# Editing a minibinder against nitrogen regulatory protein P-II

The target is nitrogen regulatory protein P-II from Hyphomicrobiales.

Target sequence: MKLVVGIIKPFRLNAVHNALHSLGVPGVTVYEAKGHGHQKGHSDIYGSVEYVAEFIPKLRIEVVVPDDMAPFAVQAIMGGARTGQSGDGKIYVQSLDEFIKIRTGEIGRAAL

Starting binder: DDADLPPYKDFAIAEARSGKYSKAMIKGARKNPKLLERFINFMKKILGDEPELFEKFVSDIEAQIAQ

Computed backbone of the complex, before any changes:
């Protein structure tokens, strides 16, 4: 089992979700997030430099899929989220040691 | 739904033109024919107005699976 995570621009959520759904990816979890960006030095009216970093809204998309489906989930996130502009985000894939359905106790693929 | 897929189209066109699919995707498609069928149907929807490119996609991915 793989955990596939995408950090994406919020306005691409529908495209990503629809691509994942079309591929038969079960359950999608979405988290609100903020990406840390640098503002260039900028004087305020007293000449001081604002050092508070700009936080840019992002979404964290999580899907759990069988190993054979993981590259297709990556493709769906890539295609849905890519604008070609800075801040398109990142995808990472992690192996899961256990995946358990809370309601039934089913483990692994059966827990989907 | 289909109306929410236009952002994916530019990516799908680029992938189909390249004709190269990752080793992981090819391995997954060999193990899971239903997944491959869903992917082909999805790409058909995306490339609906690009029939020659869709046929190239199918030919290329099936050839790589058959290796």
């Amino acid at each position: 089992m793989k955990l596939v995570v995408g950090i994406i621009k919020p306005f691409r959520l529908n495209a990503v979700h629809n691509a994942l759904h079309s591929l038969g990816v079960p359950g999608v979890t979405v988290y609100e997030a903020k990406g840390h960006g640098h503002q260039k030095g900028h004087s305020d009216i007293y000449g001081s430099v604002e050092y508070v970093a700009e936080f840019i809204p992002k979404l964290r998309i999580e899907v759990v899929v069988p190993d054979d489906m993981a590259p297709f989930a990556v493709q769906a996130i890539m295609g849905g989220a890519r604008t070609g502009q800075s801040g398109d985000g990142k995808i990472y894939v992690q192996s899961l040691d256990e995946f358990i359905k809370i309601r039934t106790g089913e483990i692994g693929r059966a827990a989907l | 739904d289909d109306a929410d897929l236009p952002p994916y189209k530019d990516f799908a066109i680029a992938e189909a033109r390249s004709g190269k699919y990752s080793k992981a995707m090819i391995k997954g498609a060999r193990k899971n024919p239903k997944l491959l069928e869903r992917f082909i149907n999805f790409m058909k929807k995306i490339l609906g107005d690009e029939p020659e490119l869709f046929e190239k996609f199918v030919s290329d991915i099936e050839a790589q699976i058959a290796q």

All structures here, and all verdicts on whether an edit helps, hurts or leaves binding alone, are computed rather than measured.

## Mutant 1: Phe11→Val + Met25→Arg + Arg38→Thr + Phe39→Arg

In the binder's first helix, Phe11 rests against target Gln75, Met78, Gly79 and Arg82. Met25, in the second, meets target Pro71, Phe72 and Gln75. In the third, Arg38 touches target Leu23 and Gly24, and Phe39 touches target Leu23 and Phe72.

Predicted binding is much weaker, and the model cannot place the binder reliably. Two arginines now face a greasy surface while two other side chains shrink, so there are several plausible causes. The starting design remains the running best.

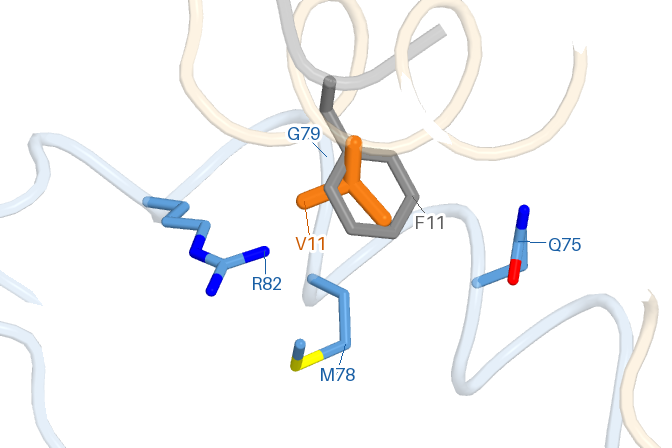
Phe11→Val beside target Gln75, Met78, Gly79 and Arg82, with the old side chain gray, the new one orange and the target's residues blue. Dashes in these pictures mark polar contacts in a single prediction; the text counts only contacts that most of the models share.

## Mutant 2: Ile13→Lys + Phe42→Leu

Ile13, in the first helix, has no lasting contact with the target. Phe42, in the third, lies against target Ala19, Ser22 and Leu23.

The pair is predicted to be tolerated, with no clear gain, and is not kept. Lys13 stays off the target, while Leu42 holds target Ser22 and Leu23 but loses Ala19. Nearby contacts adjust: binder Tyr8, for instance, hydrogen-bonds to target Gln75 itself instead of its backbone. Position 42 apparently needs no aromatic ring.

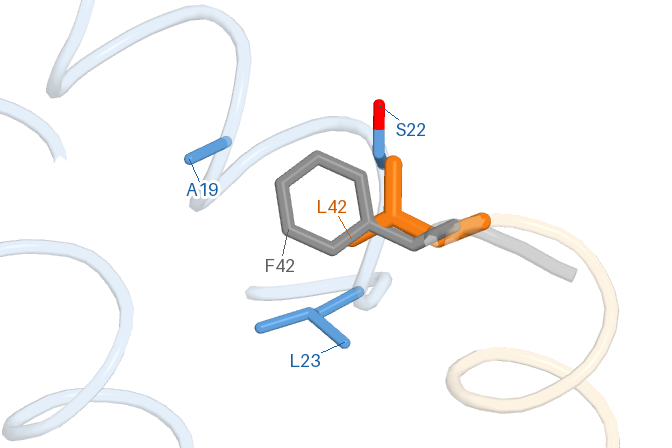
Phe42→Leu with target Ala19, Ser22 and Leu23.

## Mutant 3: Asp1→Tyr + Phe39→Met

Asp1 sits at the binder's tip, free of the target. Phe39 bridges target Leu23 and Phe72.

These edits are predicted to be severely damaging and are dropped. No trustworthy complex emerges. Suspicion falls on position 39, where flexible methionine may be a poor substitute for a flat, rigid ring, though the new tyrosine could contribute.

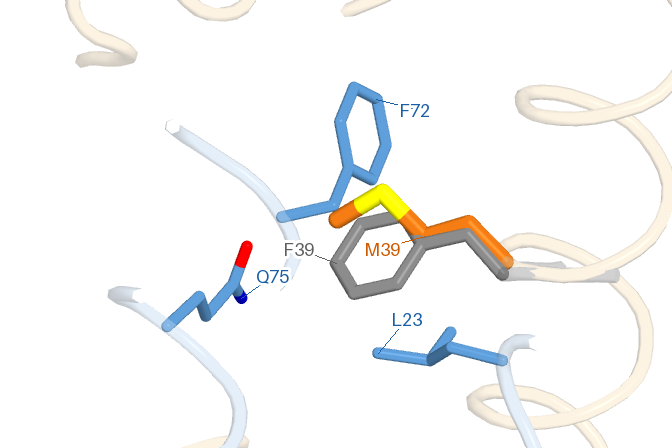
Phe39→Met with target Leu23, Phe72 and Gln75.

## Mutant 4: Asp1→Leu + Pro7→Thr + Glu15→Thr + Phe39→Thr

Asp1 is away from the interface. In the first helix, Pro7 nestles against target Arg12 and Ala15, and Glu15 grazes target Gln75. Phe39 contacts target Leu23 and Phe72.

Predicted binding falls sharply, leaving the docking uncertain and the running best unchanged. Threonine is probably too small and polar to replace Phe39, and losing Pro7's compact ring could add to the cost.

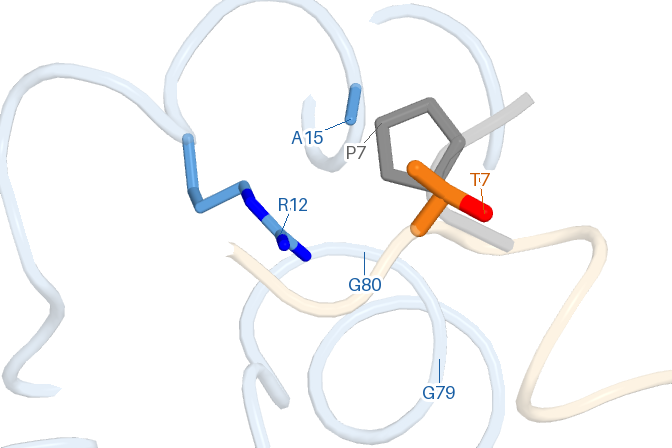
Pro7→Thr with target Arg12, Ala15, Gly79 and Gly80.

## Mutant 5: Asp10→Pro + Ala14→Glu

Both positions lie in the binder's first helix, and neither Asp10 nor Ala14 consistently reaches the target.

Predicted binding is much stronger, and this mutant becomes the running best. Glu14 forms a salt bridge with Arg82, on a target loop, while Pro10 does not engage the target. The new charge pair is the likeliest explanation, since glutamate offers both reach and a negative charge. Proline may also help by stiffening the backbone, and the two edits are not tested apart.

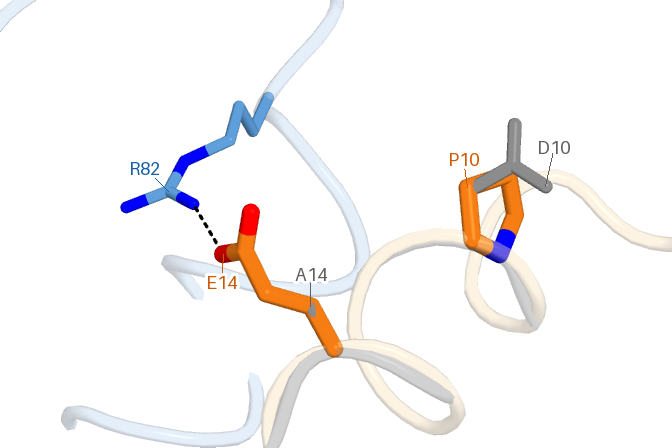
Ala14→Glu and Asp10→Pro with target Arg82.

## Mutant 6: Gly28→Lys + Phe39→Tyr

Gly28, in the second helix, just brushes target Asp68 and Phe72. Phe39 sits against target Leu23 and Phe72.

The combination is predicted to be highly damaging and is discarded, with no dependable binding mode. Lysine might seem a natural partner for target Asp68, but it may not fit where glycine did. Tyrosine, meanwhile, could push a hydroxyl into a nonpolar patch.

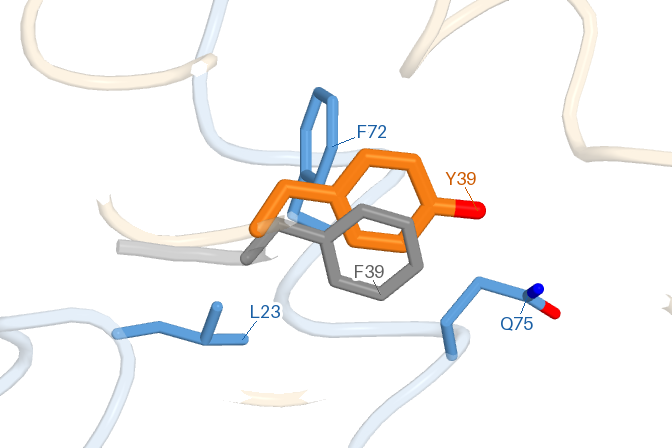
Phe39→Tyr with target Leu23, Phe72 and Gln75.

## Mutant 7: Tyr8→Thr + Met25→Gln + Arg38→Lys + Phe42→Gln

Tyr8, in the first helix, covers target Ala19, Ala76 and Gly79 and hydrogen-bonds to the backbone of target Gln75. Met25 meets target Pro71, Phe72 and Gln75, Arg38 meets target Leu23 and Gly24, and Phe42 meets target Ala19 and Ser22.

Far weaker predicted binding rules this mutant out, and its position on the target is unresolved. Threonine is unlikely to reach as far as tyrosine, and the glutamines make nonpolar contacts polar, probably eroding the interface across three helices.

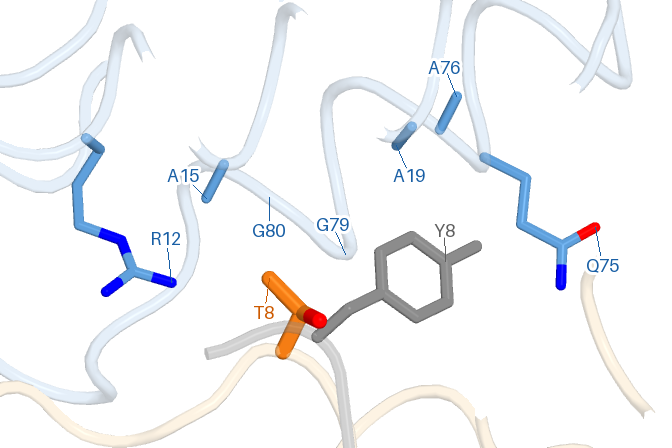
Tyr8→Thr with target Ala19, Gln75, Ala76, Gly79 and neighboring residues.

## Mutant 8: Tyr8→His + Phe11→Asn + Ala24→His + Phe42→Tyr

Tyr8 and Phe11 together cover the target around Gln75 and Gly79. Ala24, in the second helix, touches target Pro71, and Phe42 touches target Ala19 and Ser22.

Predicted binding is weaker, so the running best stands. The binder shifts: His8 comes away from the target, Asn11 and His24 only skim it, and Tyr42 retains target Ala19. Binder Pro7 loses its contacts and the Glu14 salt bridge breaks. New backbone hydrogen bonds from binder Pro10 and Ala12 to target Gln75 apparently cannot make up for these losses.

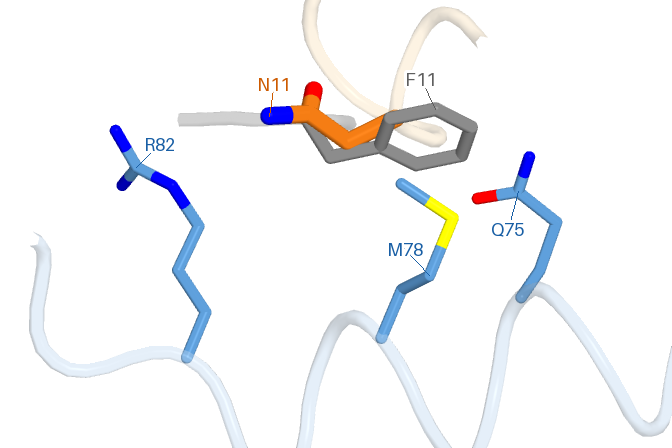
Phe11→Asn with target Gln75, Met78 and Arg82.

## Mutant 9: Glu14→Met + Arg38→Phe

Glu14 pairs with target Arg82, and Arg38 lies along target Leu23 and Gly24.

The model expects much weaker binding and finds no convincing arrangement, so neither edit is kept. Uncharged methionine cannot form the salt bridge. Yet the starting design docks without that bridge, which suggests that the rigid ring at position 38 may also fit poorly.

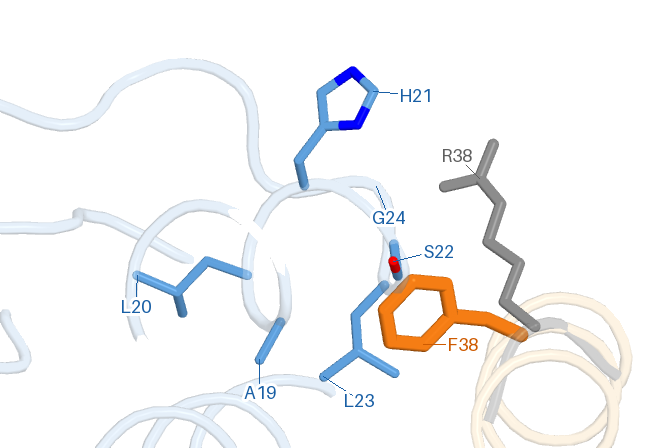
Arg38→Phe beside the target stretch from Ala19 to Gly24.

## Mutant 10: Asp1→Ser + Phe42→Leu

Asp1 makes no persistent target contact. In the running best, Phe42 touches target Ala19 and Ser22.

This pair is predicted to be advantageous and gives a new running best. Ser1 makes a backbone hydrogen bond to target Asn18, Leu42 reaches target Leu23 as well as Ala19 and Ser22, and binder Leu5 settles against target Asn18 and Ala19. The fit along this target helix seems closer. Leu42 brought no clear gain in mutant 2, however, so the benefit may depend on Ser1 or on the edits adopted since.

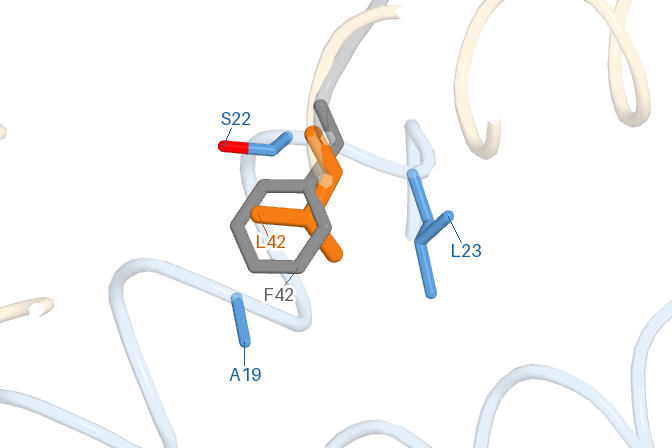
Phe42→Leu with target Ala19, Ser22 and Leu23.

## Mutant 11: Lys23→Asp + Glu62→Leu

Binder Lys23, in the second helix, and Glu62, in the fourth, both lie outside the interface.

Predicted binding is essentially unchanged, and the edits are not carried forward. Neither new residue reaches the target, which probably explains why even a charge reversal matters so little.

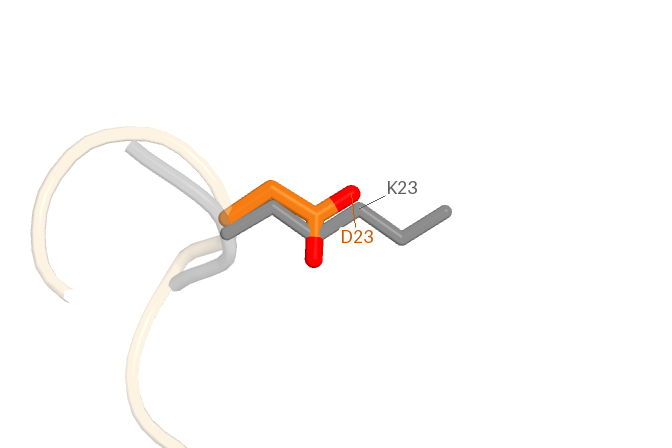
Lys23→Asp, with no target residue close enough to draw.

## Mutant 12: Asn32→Pro + Leu35→Ala + Phe39→Tyr + Lys45→Gln

Asn32, in a binder loop, hydrogen-bonds to target Asp68. In the third helix, Leu35 contacts target Met69 and Phe72, Phe39 contacts target Leu23 and Phe72, and Lys45 lightly touches target Ser22.

The set is predicted to be very damaging and is rejected, with the binder's placement left in doubt. Proline lacks asparagine's hydrogen-bonding amide, and alanine likely leaves a gap beside target Phe72. Tyr39 recurs from mutant 6, again without being isolated.

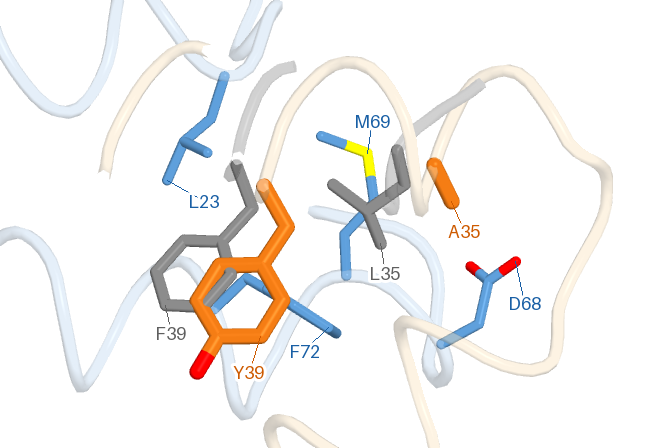
Leu35→Ala and Phe39→Tyr with target Leu23, Asp68, Met69 and Phe72.

## Mutant 13: Tyr8→Phe + Phe11→Tyr + Asn32→Phe + Phe39→Met

Tyr8 hydrogen-bonds to the backbone of target Gln75, and Asn32 to target Asp68. Phe11 leans on target Gln75, Met78, Gly79 and Arg82, and Phe39 on target Leu23 and Phe72.

Predicted binding drops steeply, no credible complex is found, and the running best stays. Modest-looking swaps can add up: positions 8 and 32 lose their polar groups, position 11 gains one, and position 39 loses its ring. Any of these could be responsible.

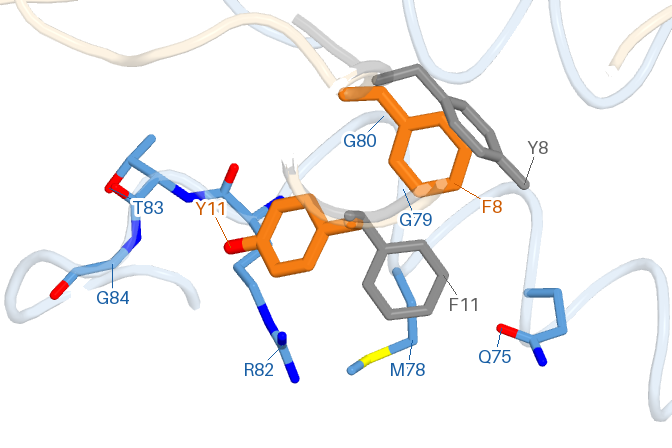
Tyr8→Phe and Phe11→Tyr with target Gln75, Met78, Gly79, Arg82 and neighboring residues.

## Mutant 14: Lys44→Glu + Glu62→Leu

Neither Lys44, in the third helix, nor Glu62, in the fourth, engages the target.

Both edits together are predicted to be tolerated but bring no advantage, so they are set aside. Their new side chains also stay clear of the target, and these positions appear to be permissive.

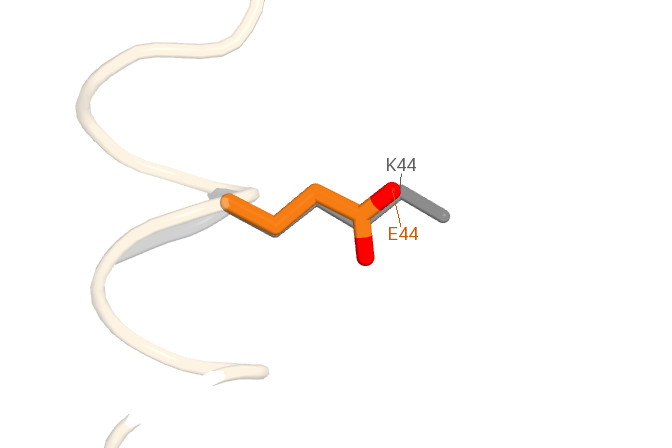
Lys44→Glu, with no target residue near enough to show.

## Mutant 15: Asp4→Gly + Glu14→Leu + Ala24→Phe + Met25→Arg

Asp4, early in the first helix, touches target Asn14 and hydrogen-bonds to target Asn18. Glu14 pairs with target Arg82. Ala24 and Met25 share target Pro71, with Met25 extending to target Phe72 and Gln75.

Binding is predicted to be far weaker, with no reliable docking, and the mutant is dropped. It removes two polar partners while adding bulk and charge beside target Pro71, so lost bonds and crowding are both plausible causes.

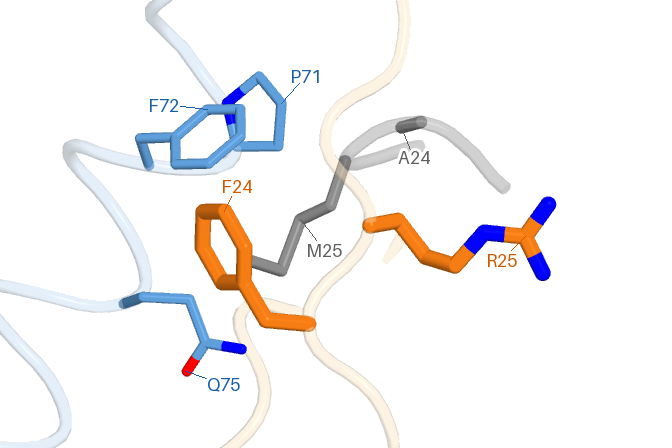
Ala24→Phe and Met25→Arg with target Pro71, Phe72 and Gln75.

## Mutant 16: Ala24→Gly + Ala29→Leu

Both alanines belong to the second helix. Ala24 rests on target Pro71, and Ala29 makes glancing contact with target Phe72.

These changes are predicted to be strongly damaging and are not retained. The model no longer settles on a bound position. Glycine removes a contacting methyl and can loosen a helix, while leucine may be too large for the space at position 29.

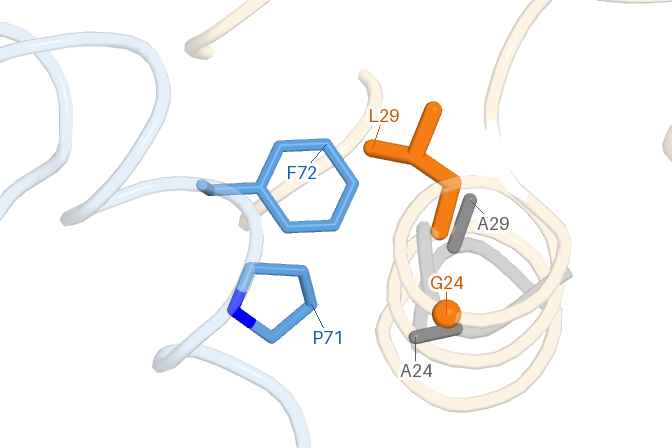
Ala24→Gly and Ala29→Leu with target Pro71 and Phe72.

## Mutant 17: Asp2→Asn + Pro6→Glu + Lys44→Glu + Ile65→Val

Asp2 and Pro6 are in the first helix, Lys44 in the third and Ile65 in the fourth. None maintains contact with the target.

Predicted binding is stronger, making this the running best. The contacts do not explain why: no new side chain engages the target, binder Ser1 loses its hydrogen bond to target Asn18, and binder Asp4 leaves target Asn14. An indirect effect on the binder's shape or charge is possible.

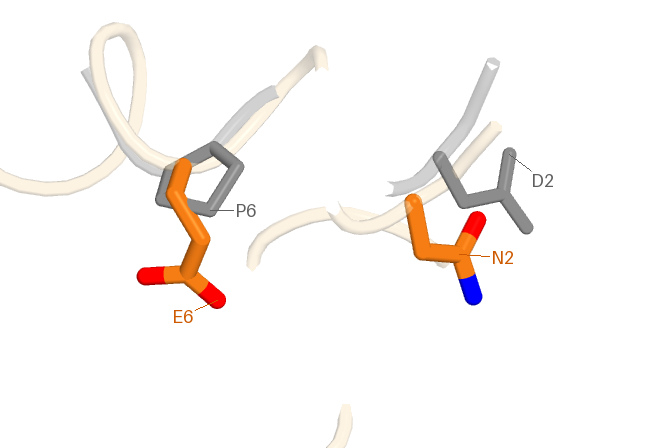
Asp2→Asn and Pro6→Glu, with no target residue within drawing range.

## Mutant 18: Pro7→Gln + Leu35→Glu

Pro7 fits against target Arg12 and Ala15, and Leu35 against target Met69 and Phe72.

Much weaker binding is predicted, without a well-defined complex, and the edits are discarded. Glutamate puts a negative charge on a greasy patch near target Asp68, which is probably costly. Glutamine may also fit less snugly than proline.

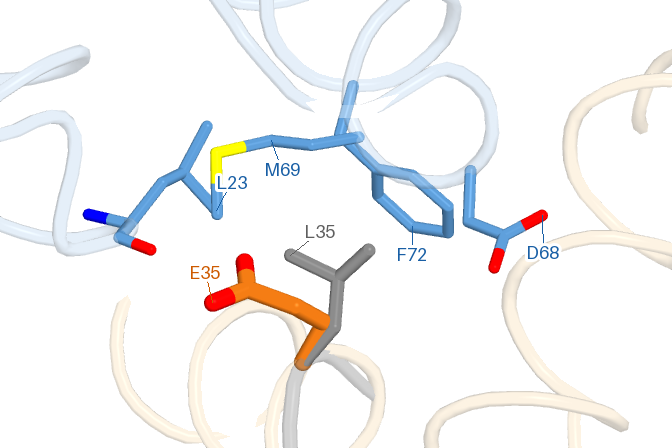
Leu35→Glu with target Leu23, Asp68, Met69 and Phe72.

## The final design

Mutant 17 is the overall best, with a confidently modelled interface and much stronger predicted binding than the start. It carries Asp1→Ser + Asp2→Asn + Pro6→Glu + Asp10→Pro + Ala14→Glu + Phe42→Leu + Lys44→Glu + Ile65→Val.

Final sequence: SNADLEPYKPFAIEEARSGKYSKAMIKGARKNPKLLERFINLMEKILGDEPELFEKFVSDIEAQVAQ

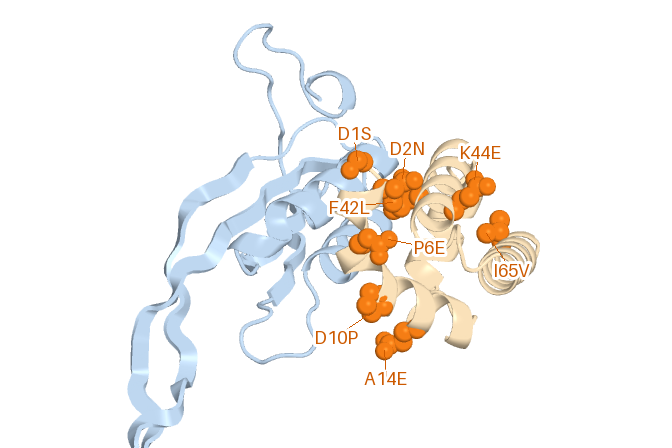
The final complex, with the target pale blue, the binder pale orange and side chains that differ from the start as orange spheres.

## What this target wants

The predictions favor a largely nonpolar center spread over three binder helices. Binder Met25, Leu35 and Phe39 surround target Phe72, while Phe39 and Leu42 cover target Leu23, with Arg38 alongside. Every mutant that replaces Phe39 has far weaker predicted binding, even with tyrosine or methionine, although each carries other edits. Position 42 accepts leucine or phenylalanine.

On the first helix, the favored arrangement has compact Pro7 against target Arg12 and Ala15, and aromatic Tyr8 and Phe11 around target Gln75 and Gly79, with Tyr8 supplying a hydrogen bond. Polar partners complete the edge: binder Glu14 for target Arg82, Asp4 for target Asn18, and Glu15 for target Gln75. The acid at position 14 accompanies the one large predicted gain.

The predictions also favor keeping binder positions 24, 28 and 29 small, with alanine at 24. They argue against putting charged or polar groups into the nonpolar center, shrinking its large side chains, or giving up the salt bridge. Because edits always come in groups, these preferences are inferences from patterns across mutants.